# Fitting a minibinder to a transglycosylase surface

How can a small protein cover a surface where hydrophobic side chains lie among lysines, arginines and exposed backbone? It must bury the greasy parts without leaving polar groups short of partners. That is the problem at this site on a bacterial transglycosylase SLT domain-containing protein.

Target sequence: MNKVTLRNLITSVLKELNLHSDNAVNLLMGTAAQESHLGKYRKQIGGGPALGIFQMEPATFNDIVNNYLRYKPALVVKIERVAHVSRFKAEDIENNDLLAICMARVHYLRVREAIPSDLDGWARYWKRYYNTPLGKGTEEEFIANYKRLVG

Starting 72-residue minibinder: MTYLEKFLELFAKVFKKNYEEFLKNYVSDTPESLAYSLSPYFKNPLTEEEKELQKLFMKFDQEEYEELKKKR

Computed backbone of the complex, before any changes:
Amino acid sequence: MNKVTLRNLITSVLKELNLHSDNAVNLLMGTAAQESHLGKYRKQIGGGPALGIFQMEPATFNDIVNNYLRYKPALVVKIERVAHVSRFKAEDIENNDLLAICMARVHYLRVREAIPSDLDGWARYWKRYYNTPLGKGTEEEFIANYKRLVG
Amino acid sequence: MTYLEKFLELFAKVFKKNYEEFLKNYVSDTPESLAYSLSPYFKNPLTEEEKELQKLFMKFDQEEYEELKKKR
Repeated sequence: MNKVTLRNLITSVLKELNLHSDNAVNLLMGTAAQESHLGKYRKQIGGGPALGIFQMEPATFNDIVNNYLRYKPALVVKIERVAHVSRFKAEDIENNDLLAICMARVHYLRVREAIPSDLDGWARYWKRYYNTPLGKGTEEEFIANYKRLVG
Repeated sequence: MTYLEKFLELFAKVFKKNYEEFLKNYVSDTPESLAYSLSPYFKNPLTEEEKELQKLFMKFDQEEYEELKKKR
């Protein structure tokens, strides 16, 4: 997906959720750049379970639904309306970019640290809380992909 | 004070954070984003303060829910 198109889509979705900030938009742009090259692929390369432009695993999606969103009916309604869904199904994040954006934003929402305000900060935040220390991605890759695809 | 403001204020007090430092660390996010970040799991609240935090957050979210229903 074109970077201007994706940035506008993320911005629109986050505003509908009342969860918008420039830092949140930039973090999600960097995450999409790192995870799927801005949606160049929506299935995990090599046949793993991750789906969509943010490469979220179904287990992560279901944990968000069952253990976080269950207690937040206003946020659920906002997601349902912006993503045009009536049920939360993990497989839908492969081809529903609106739902994928919502769930990636909510995944980061579960982190009790503020989203940083610069590229190095977004790389560390993504590595720590999205890819995790055990994941194969690196902060250096995130920074390179951000500069090439977003920057 | 709104339920959102009461929630954020009590959270800062309970977790012994300087209120101004607390807000500075989250200034780049909306108060709503911050409230959702601080309330990810209302499983079984353990203390009376946690029960009050859960109550305040649920009142904030319920108010938003009712307003969303009016706009449908």

Every structure and outcome here is predicted, and none rests on a binding measurement. Each round mutates the current lead, the best binder so far.

## Round 1

Problem: In binder helix 3, Y36 rests against target K72, L75 and L109, and its backbone hydrogen-bonds to target Y68. Binder F42 has no lasting contact. What do Y36D and F42A do?

Solution: The pair is computed to be strongly unfavorable, and no reliable binding mode emerges. Replacing a ring with a charge beside two leucines is probably costly, though F42A may contribute.

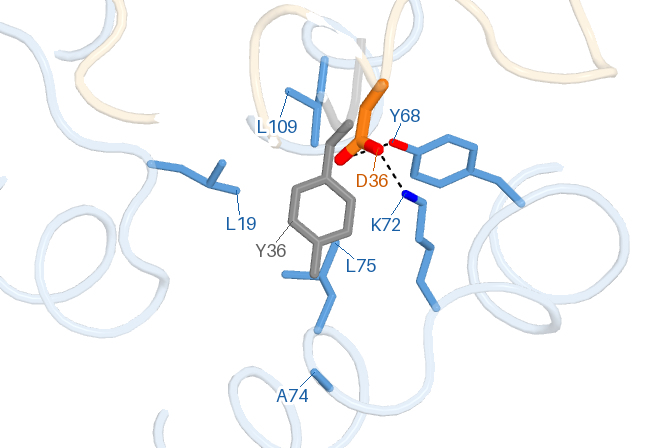
Y36D near target K72, L75 and L109, with the old side chain gray, the new one orange and target residues blue. The close-ups each come from a single predicted structure, whose polar contacts are dashed; the text goes by what most predictions agree on, which may be fewer bonds.

## Round 2

Problem: Binder loop residue Y26 only grazes target R112 and A114. How does Y26N fare?

Solution: It is computed to be strongly favorable and becomes the current lead. N26 brushes target S21 and N23, and the binder shifts. Its F22 now meets target A114, while its N25 backbone and D29 hydrogen-bond to target N23 and H20, respectively, as some earlier bonds disappear. A compact residue may let the loop settle better.

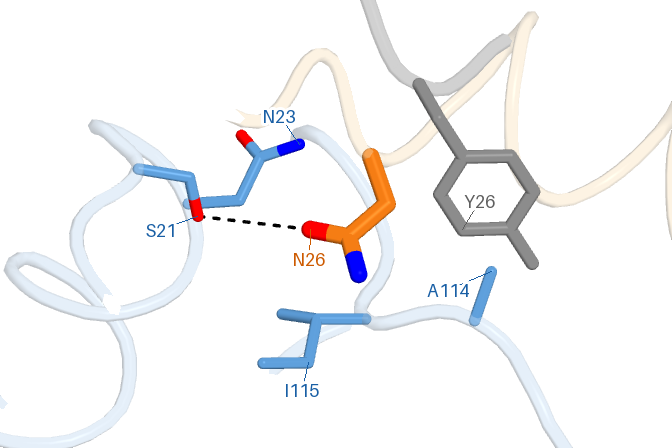
Y26N beside target S21, N23, A114 and I115.

## Round 3

Problem: Binder loop residue S28 skims target H20. In helix 4, F57 leans on target K72, and Y65 covers target P73, A74 and V77. What follows from S28H, F57L and Y65E?

Solution: The result is computed to be very unfavorable, with the binder's placement uncertain. Glutamate seems ill suited to that nonpolar patch, but its effect is not isolated.

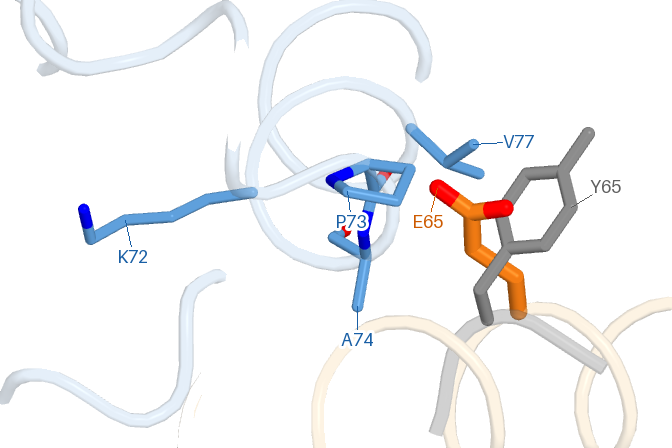
Y65E beside target P73, A74 and V77.

## Round 4

Problem: K43, in a binder loop, lightly touches target N67. Does K43G matter?

Solution: Glycine is computed to be unfavorable. It makes no persistent contact, and despite gains elsewhere, binder P40 loses its packing against target R110 and V111. Added flexibility may unsettle the neighboring helix.

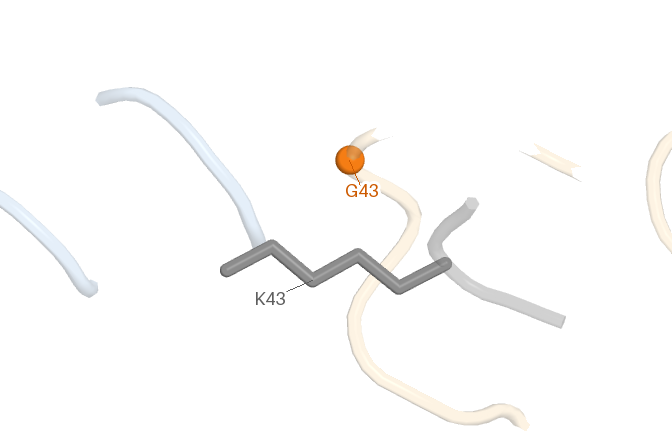
The binder's K43G mutation in close-up.

## Round 5

Problem: Binder Y65 lies across target P73, A74 and V77. What does Y65W do here?

Solution: This mutation is computed to be strongly unfavorable and yields no convincing complex. Aromatic character alone appears insufficient, perhaps because the larger indole does not fit.

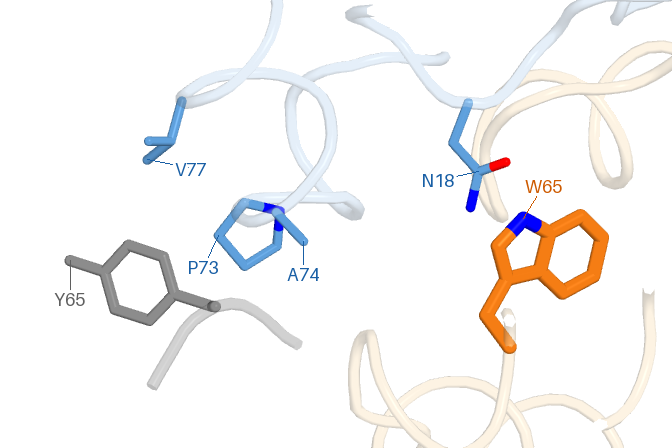
Y65W with target P73, A74 and V77.

## Round 6

Problem: Binder N26 sits at the edge of target S21 and N23. What is the effect of N26M?

Solution: Methionine is computed to be highly unfavorable, leaving no well-defined pose. Its longer, nonpolar chain may disturb the loop shape that asparagine allows.

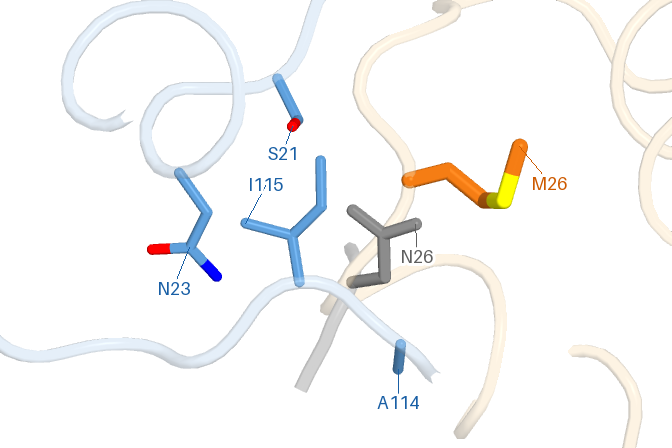
N26M near target S21, N23 and A114.

## Round 7

Problem: Leucine branches like asparagine but lacks its amide. How does N26L perform where binder N26 brushes target S21 and N23?

Solution: It too is computed to be strongly unfavorable. L26 packs against target A114, but hydrogen bonds from binder N25 to target N23 and from binder S39 to target Y68 vanish. The hydrophobic contact may draw the loop out of position.

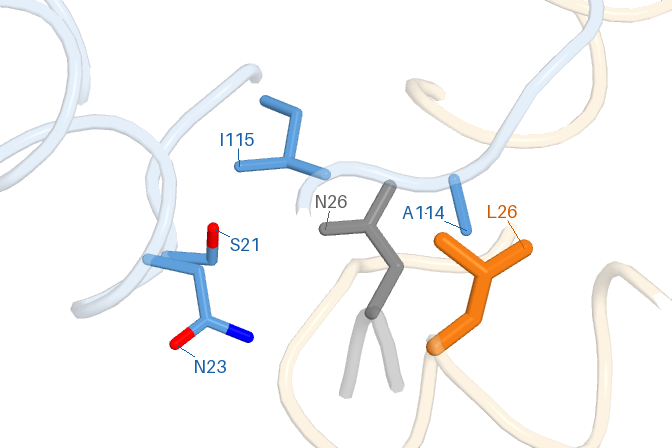
N26L near target S21, N23 and A114.

## Round 8

Problem: F22, in binder helix 2, contacts target E113 and A114. Binder N26 grazes target S21 and N23, and F57 meets target K72. What about F22I, N26Y and F57W?

Solution: Together they are computed to be very unfavorable. W57 still meets the lysine, while I22 and Y26 scarcely reach target A114. Reversing round 2 could explain much of the loss.

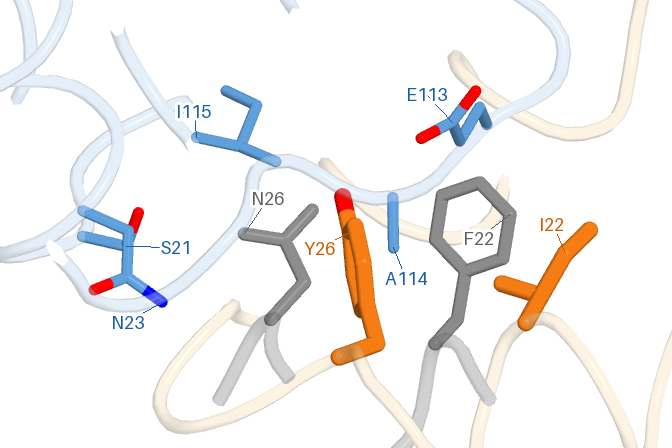
N26Y and F22I with target S21, N23, E113 and A114.

## Round 9

Problem: Binder Y36 nestles among target L19, K72, L75 and L109, its helix neighbor S39 hydrogen-bonds to target Y68, and loop residue F15 has no regular target partner. What do F15Y, Y36E and S39E bring?

Solution: The set is computed to be strongly unfavorable, and the binder cannot be placed reliably. As in round 1, an acid among leucines is a likely cause, though neither round tests it alone.

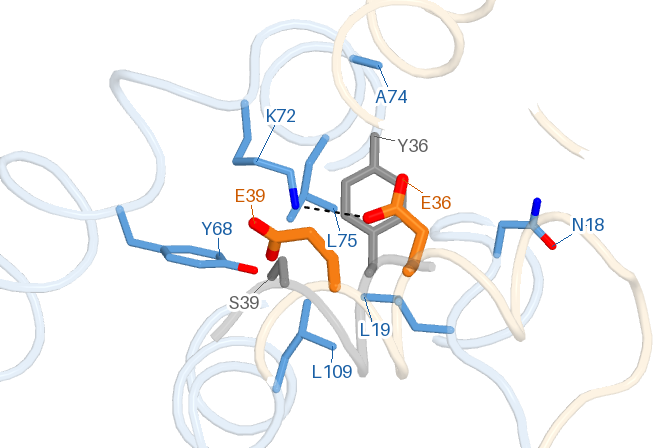
Y36E and S39E with target L19, Y68, K72, L75 and L109.

## Round 10

Problem: P40, in binder helix 3, lies along target R110, V111 and R112, its backbone hydrogen-bonding to the last. Binder Y65 covers target P73, A74 and V77. How do P40M and Y65I fare?

Solution: The outcome is computed to be highly unfavorable, without a dependable pose. Both replacements are hydrophobic, suggesting that shape matters at one or both positions.

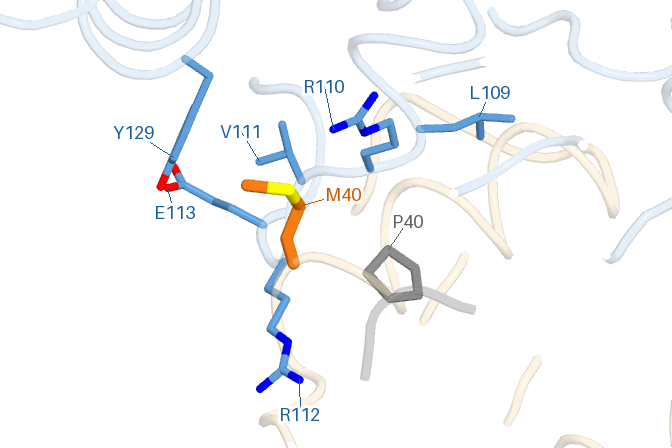
P40M beside target R110, V111 and R112.

## Round 11

Problem: E64, in binder helix 4, just reaches target A74 and K78. What happens when E64D shortens it?

Solution: The shorter acid is computed to be strongly unfavorable. Yet D64 packs against target A74 and forms a salt bridge with target K78. Binder S39 loses its bond to target Y68, but the contacts do not readily explain so large an effect.

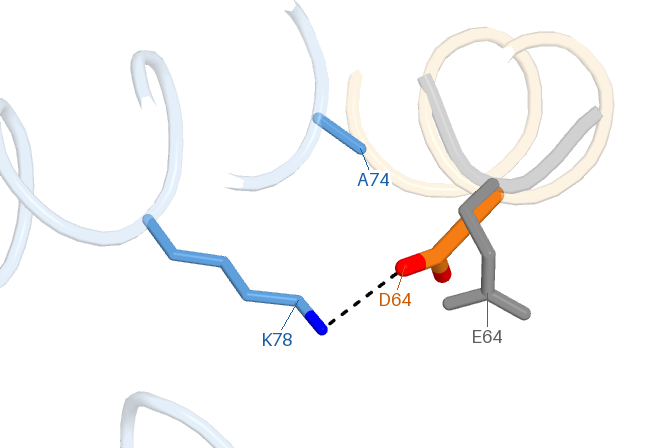
E64D with target A74 and K78.

## Round 12

Problem: Binder S39 hydrogen-bonds to target Y68. In helix 4, L68 contacts target A74, V77 and K78, and its backbone bonds to target R81, which the binder's terminal R72 grazes. What do S39L, L68F and R72F do?

Solution: This combination is computed to be very unfavorable, with no credible docking. Losing the hydroxyl or crowding the leucine's patch could each be responsible.

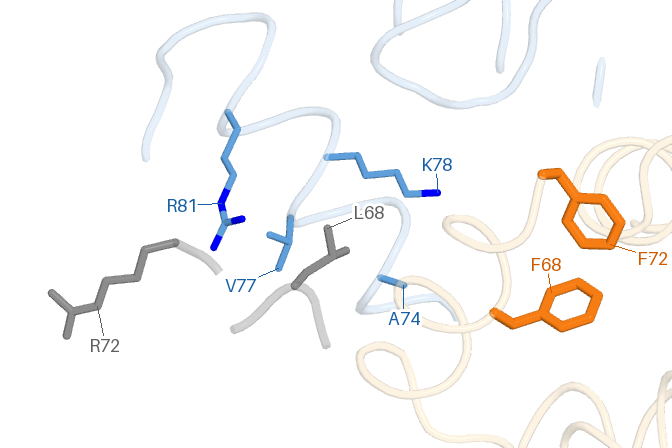
L68F and R72F near target A74, V77, K78 and R81.

## Round 13

Problem: S33, in binder helix 3, hydrogen-bonds to the backbone of target N18. What does the added methyl of S33T do?

Solution: Threonine is computed to be unfavorable, although it keeps the bond and adds packing against target L19. The contacts give no clear reason; its branched side chain may suit the helix or the available space poorly.

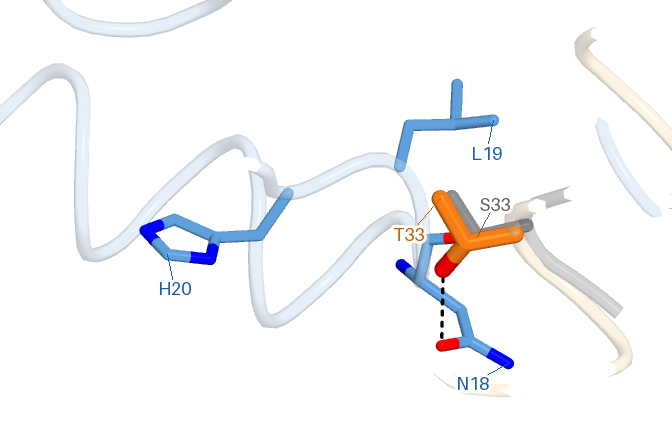
S33T beside target N18, L19 and H20.

## Round 14

Problem: Binder N26 lightly touches target S21 and N23, and K69 in helix 4 skims target R81. What comes of N26Q and K69D?

Solution: The pair is computed to be strongly unfavorable, and the pose becomes uncertain. Glutamine keeps the amide, so extra length may be the trouble, but K69D cannot be excluded.

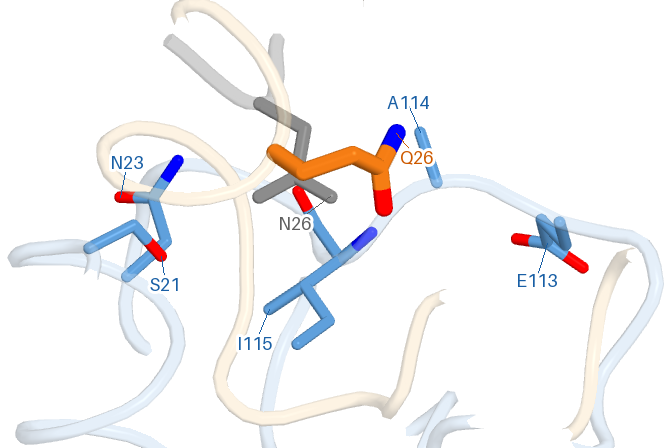
N26Q near target S21, N23 and A114.

## Round 15

Problem: Y41, in binder helix 3, rests on target R112 and hydrogen-bonds to its backbone, while binder N26 brushes target S21 and N23. How do N26P and Y41F fare?

Solution: They are computed to be favorable, and both enter the current lead. F41 keeps the packing without the hydrogen bond. The P26 backbone bonds to target S21, and binder V27 gains contact with target I115. Proline may steady the loop, although neither mutation can take sole credit.

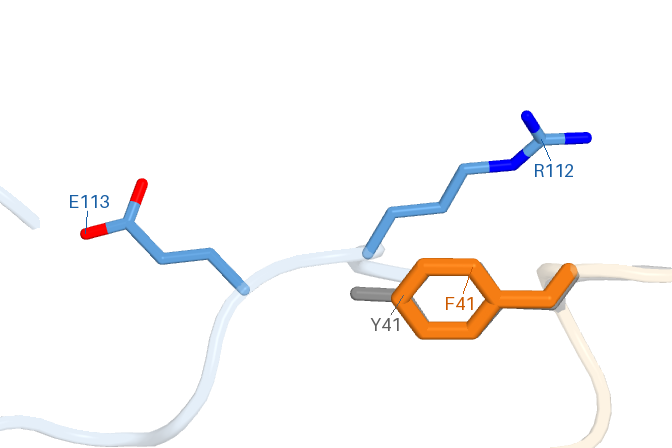
Y41F beside target R112 and E113.

## Round 16

Problem: Binder P26 bonds through its backbone to target S21, and F42 has no stable target contact. What follows from P26N and F42I?

Solution: The change is computed to be about neutral, so the current lead stays. N26 touches the target only lightly, and I42 remains unengaged. Binder N25 regains a bond to target N23 while binder V27 loses one to target S21, so gains and losses may cancel.

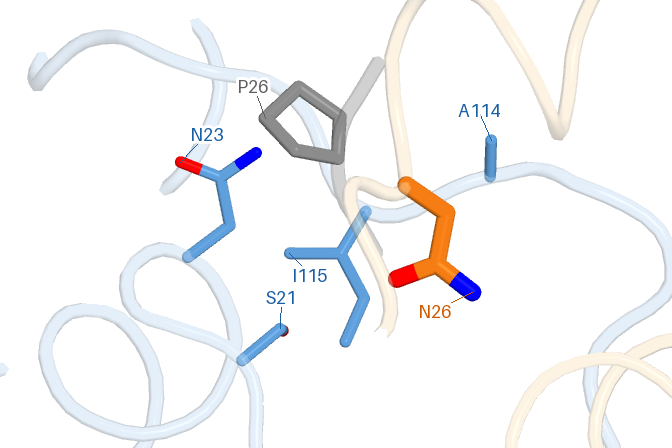
P26N with target S21, N23, A114 and I115.

## Round 17

Problem: Binder P26 bonds to target S21, S33 now only skims target N18, L19 and H20, and F41 leans on target R112. What do P26N, S33G and F41Y produce?

Solution: The trio is computed to be favorable and becomes the current lead. N26 keeps the backbone bond, Y41 again bonds to target R112, and binder N25 engages target N23, A114 and I115. Only S33G separates this design from the round 2 lead, so glycine accounts for the gain over that design. G33 hardly touches target N18 and L19; having no side chain may let nearby residues approach more closely.

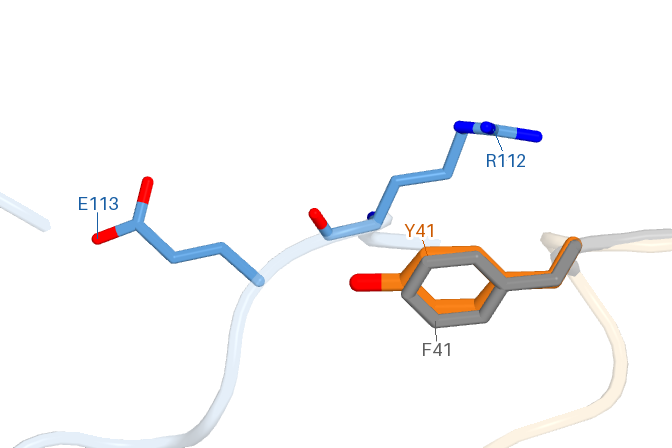
F41Y beside target R112 and E113.

## Round 18

Problem: Binder S28 grazes target N18, H20 and S21, while P40 fits against target R110, V111 and R112. What about S28Y and P40W?

Solution: These mutations are computed to be strongly unfavorable. The binder shifts, with W40 meeting target N67, Y28 brushing target A114, and helix 2 losing contacts with target E113 and A114. The added bulk probably cannot fit the earlier arrangement.

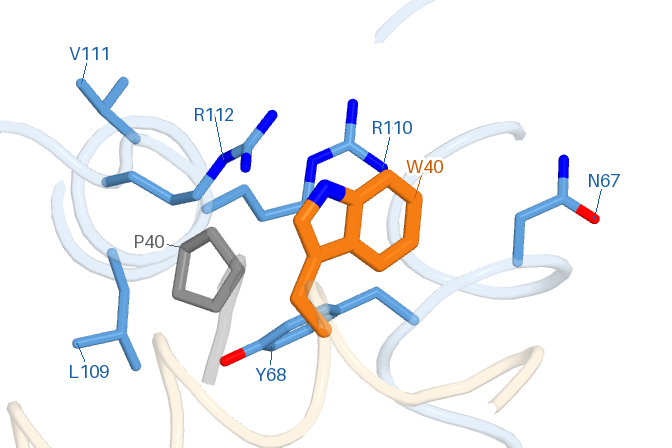
P40W with target N67, Y68, R110, V111 and R112.

## Round 19

Problem: Binder loop residue V27 contacts target A114 and bonds through its backbone to target S21. Binder Y41 engages target R112, and F60 in helix 4 has no lasting contact. How do V27Q, Y41F and F60W fare?

Solution: They are computed to make little difference and are not kept. Q27 adds packing and a hydrogen bond to target I115, while W60 stays unengaged. These gains may be offset by lost hydrogen bonds at binder positions 25 and 41 and a lost salt bridge from binder E64 to target K78.

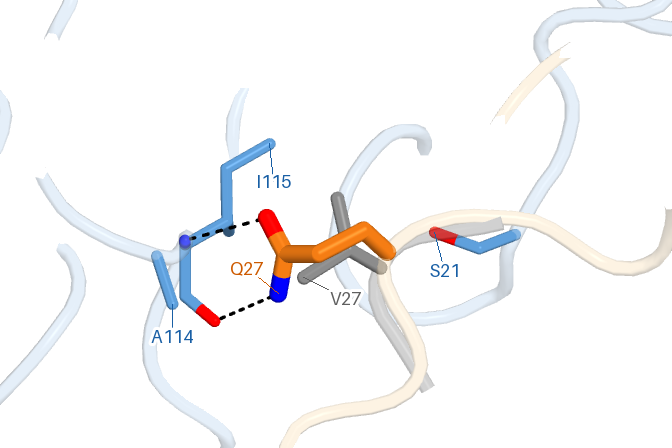
V27Q near target S21, A114 and I115.

## What this target wants

The best design comes from round 17. It differs from the start by Y26N and S33G, a combination computed to be strongly favorable, and its interface is predicted with confidence.

Final sequence: MTYLEKFLELFAKVFKKNYEEFLKNNVSDTPEGLAYSLSPYFKNPLTEEEKELQKLFMKFDQEEYEELKKKR

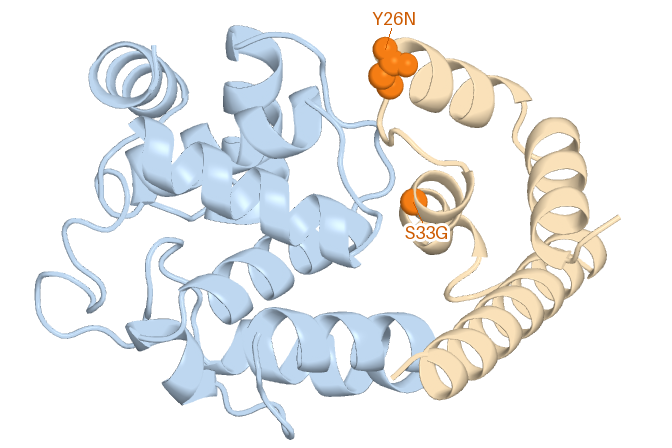
The final complex, with the target pale blue, the binder pale orange and side chains that differ from the start as orange spheres.

The predictions favor closely fitted rings and nonpolar side chains on the binder's helices. Y36 sits among target L19, K72, L75 and L109, while P40 and Y41 hold the stretch from target R110 to R112, and F22 covers target E113 and A114. Along helix 4, F57, Y65 and L68 follow the target surface from K72 to K78. Polar residues complete the fit: binder S39 bonds to target Y68, D61 to the backbone of target A74, and E64 pairs with target K78.

They also favor compact residues in and near the binder loop that hydrogen-bonds to target N18, H20, S21 and N23: asparagine or proline at position 26, and glycine at 33.

On the binder, they disfavor tyrosine, methionine or leucine at 26, threonine at 33, glycine at 43, aspartate at 64 and tryptophan at 65. Acids at 36 and larger residues at 40 or 68 also look risky, though they appear only alongside other mutations. An added contact is no guarantee of better predicted binding, so judge each mutation by its effect on the whole interface.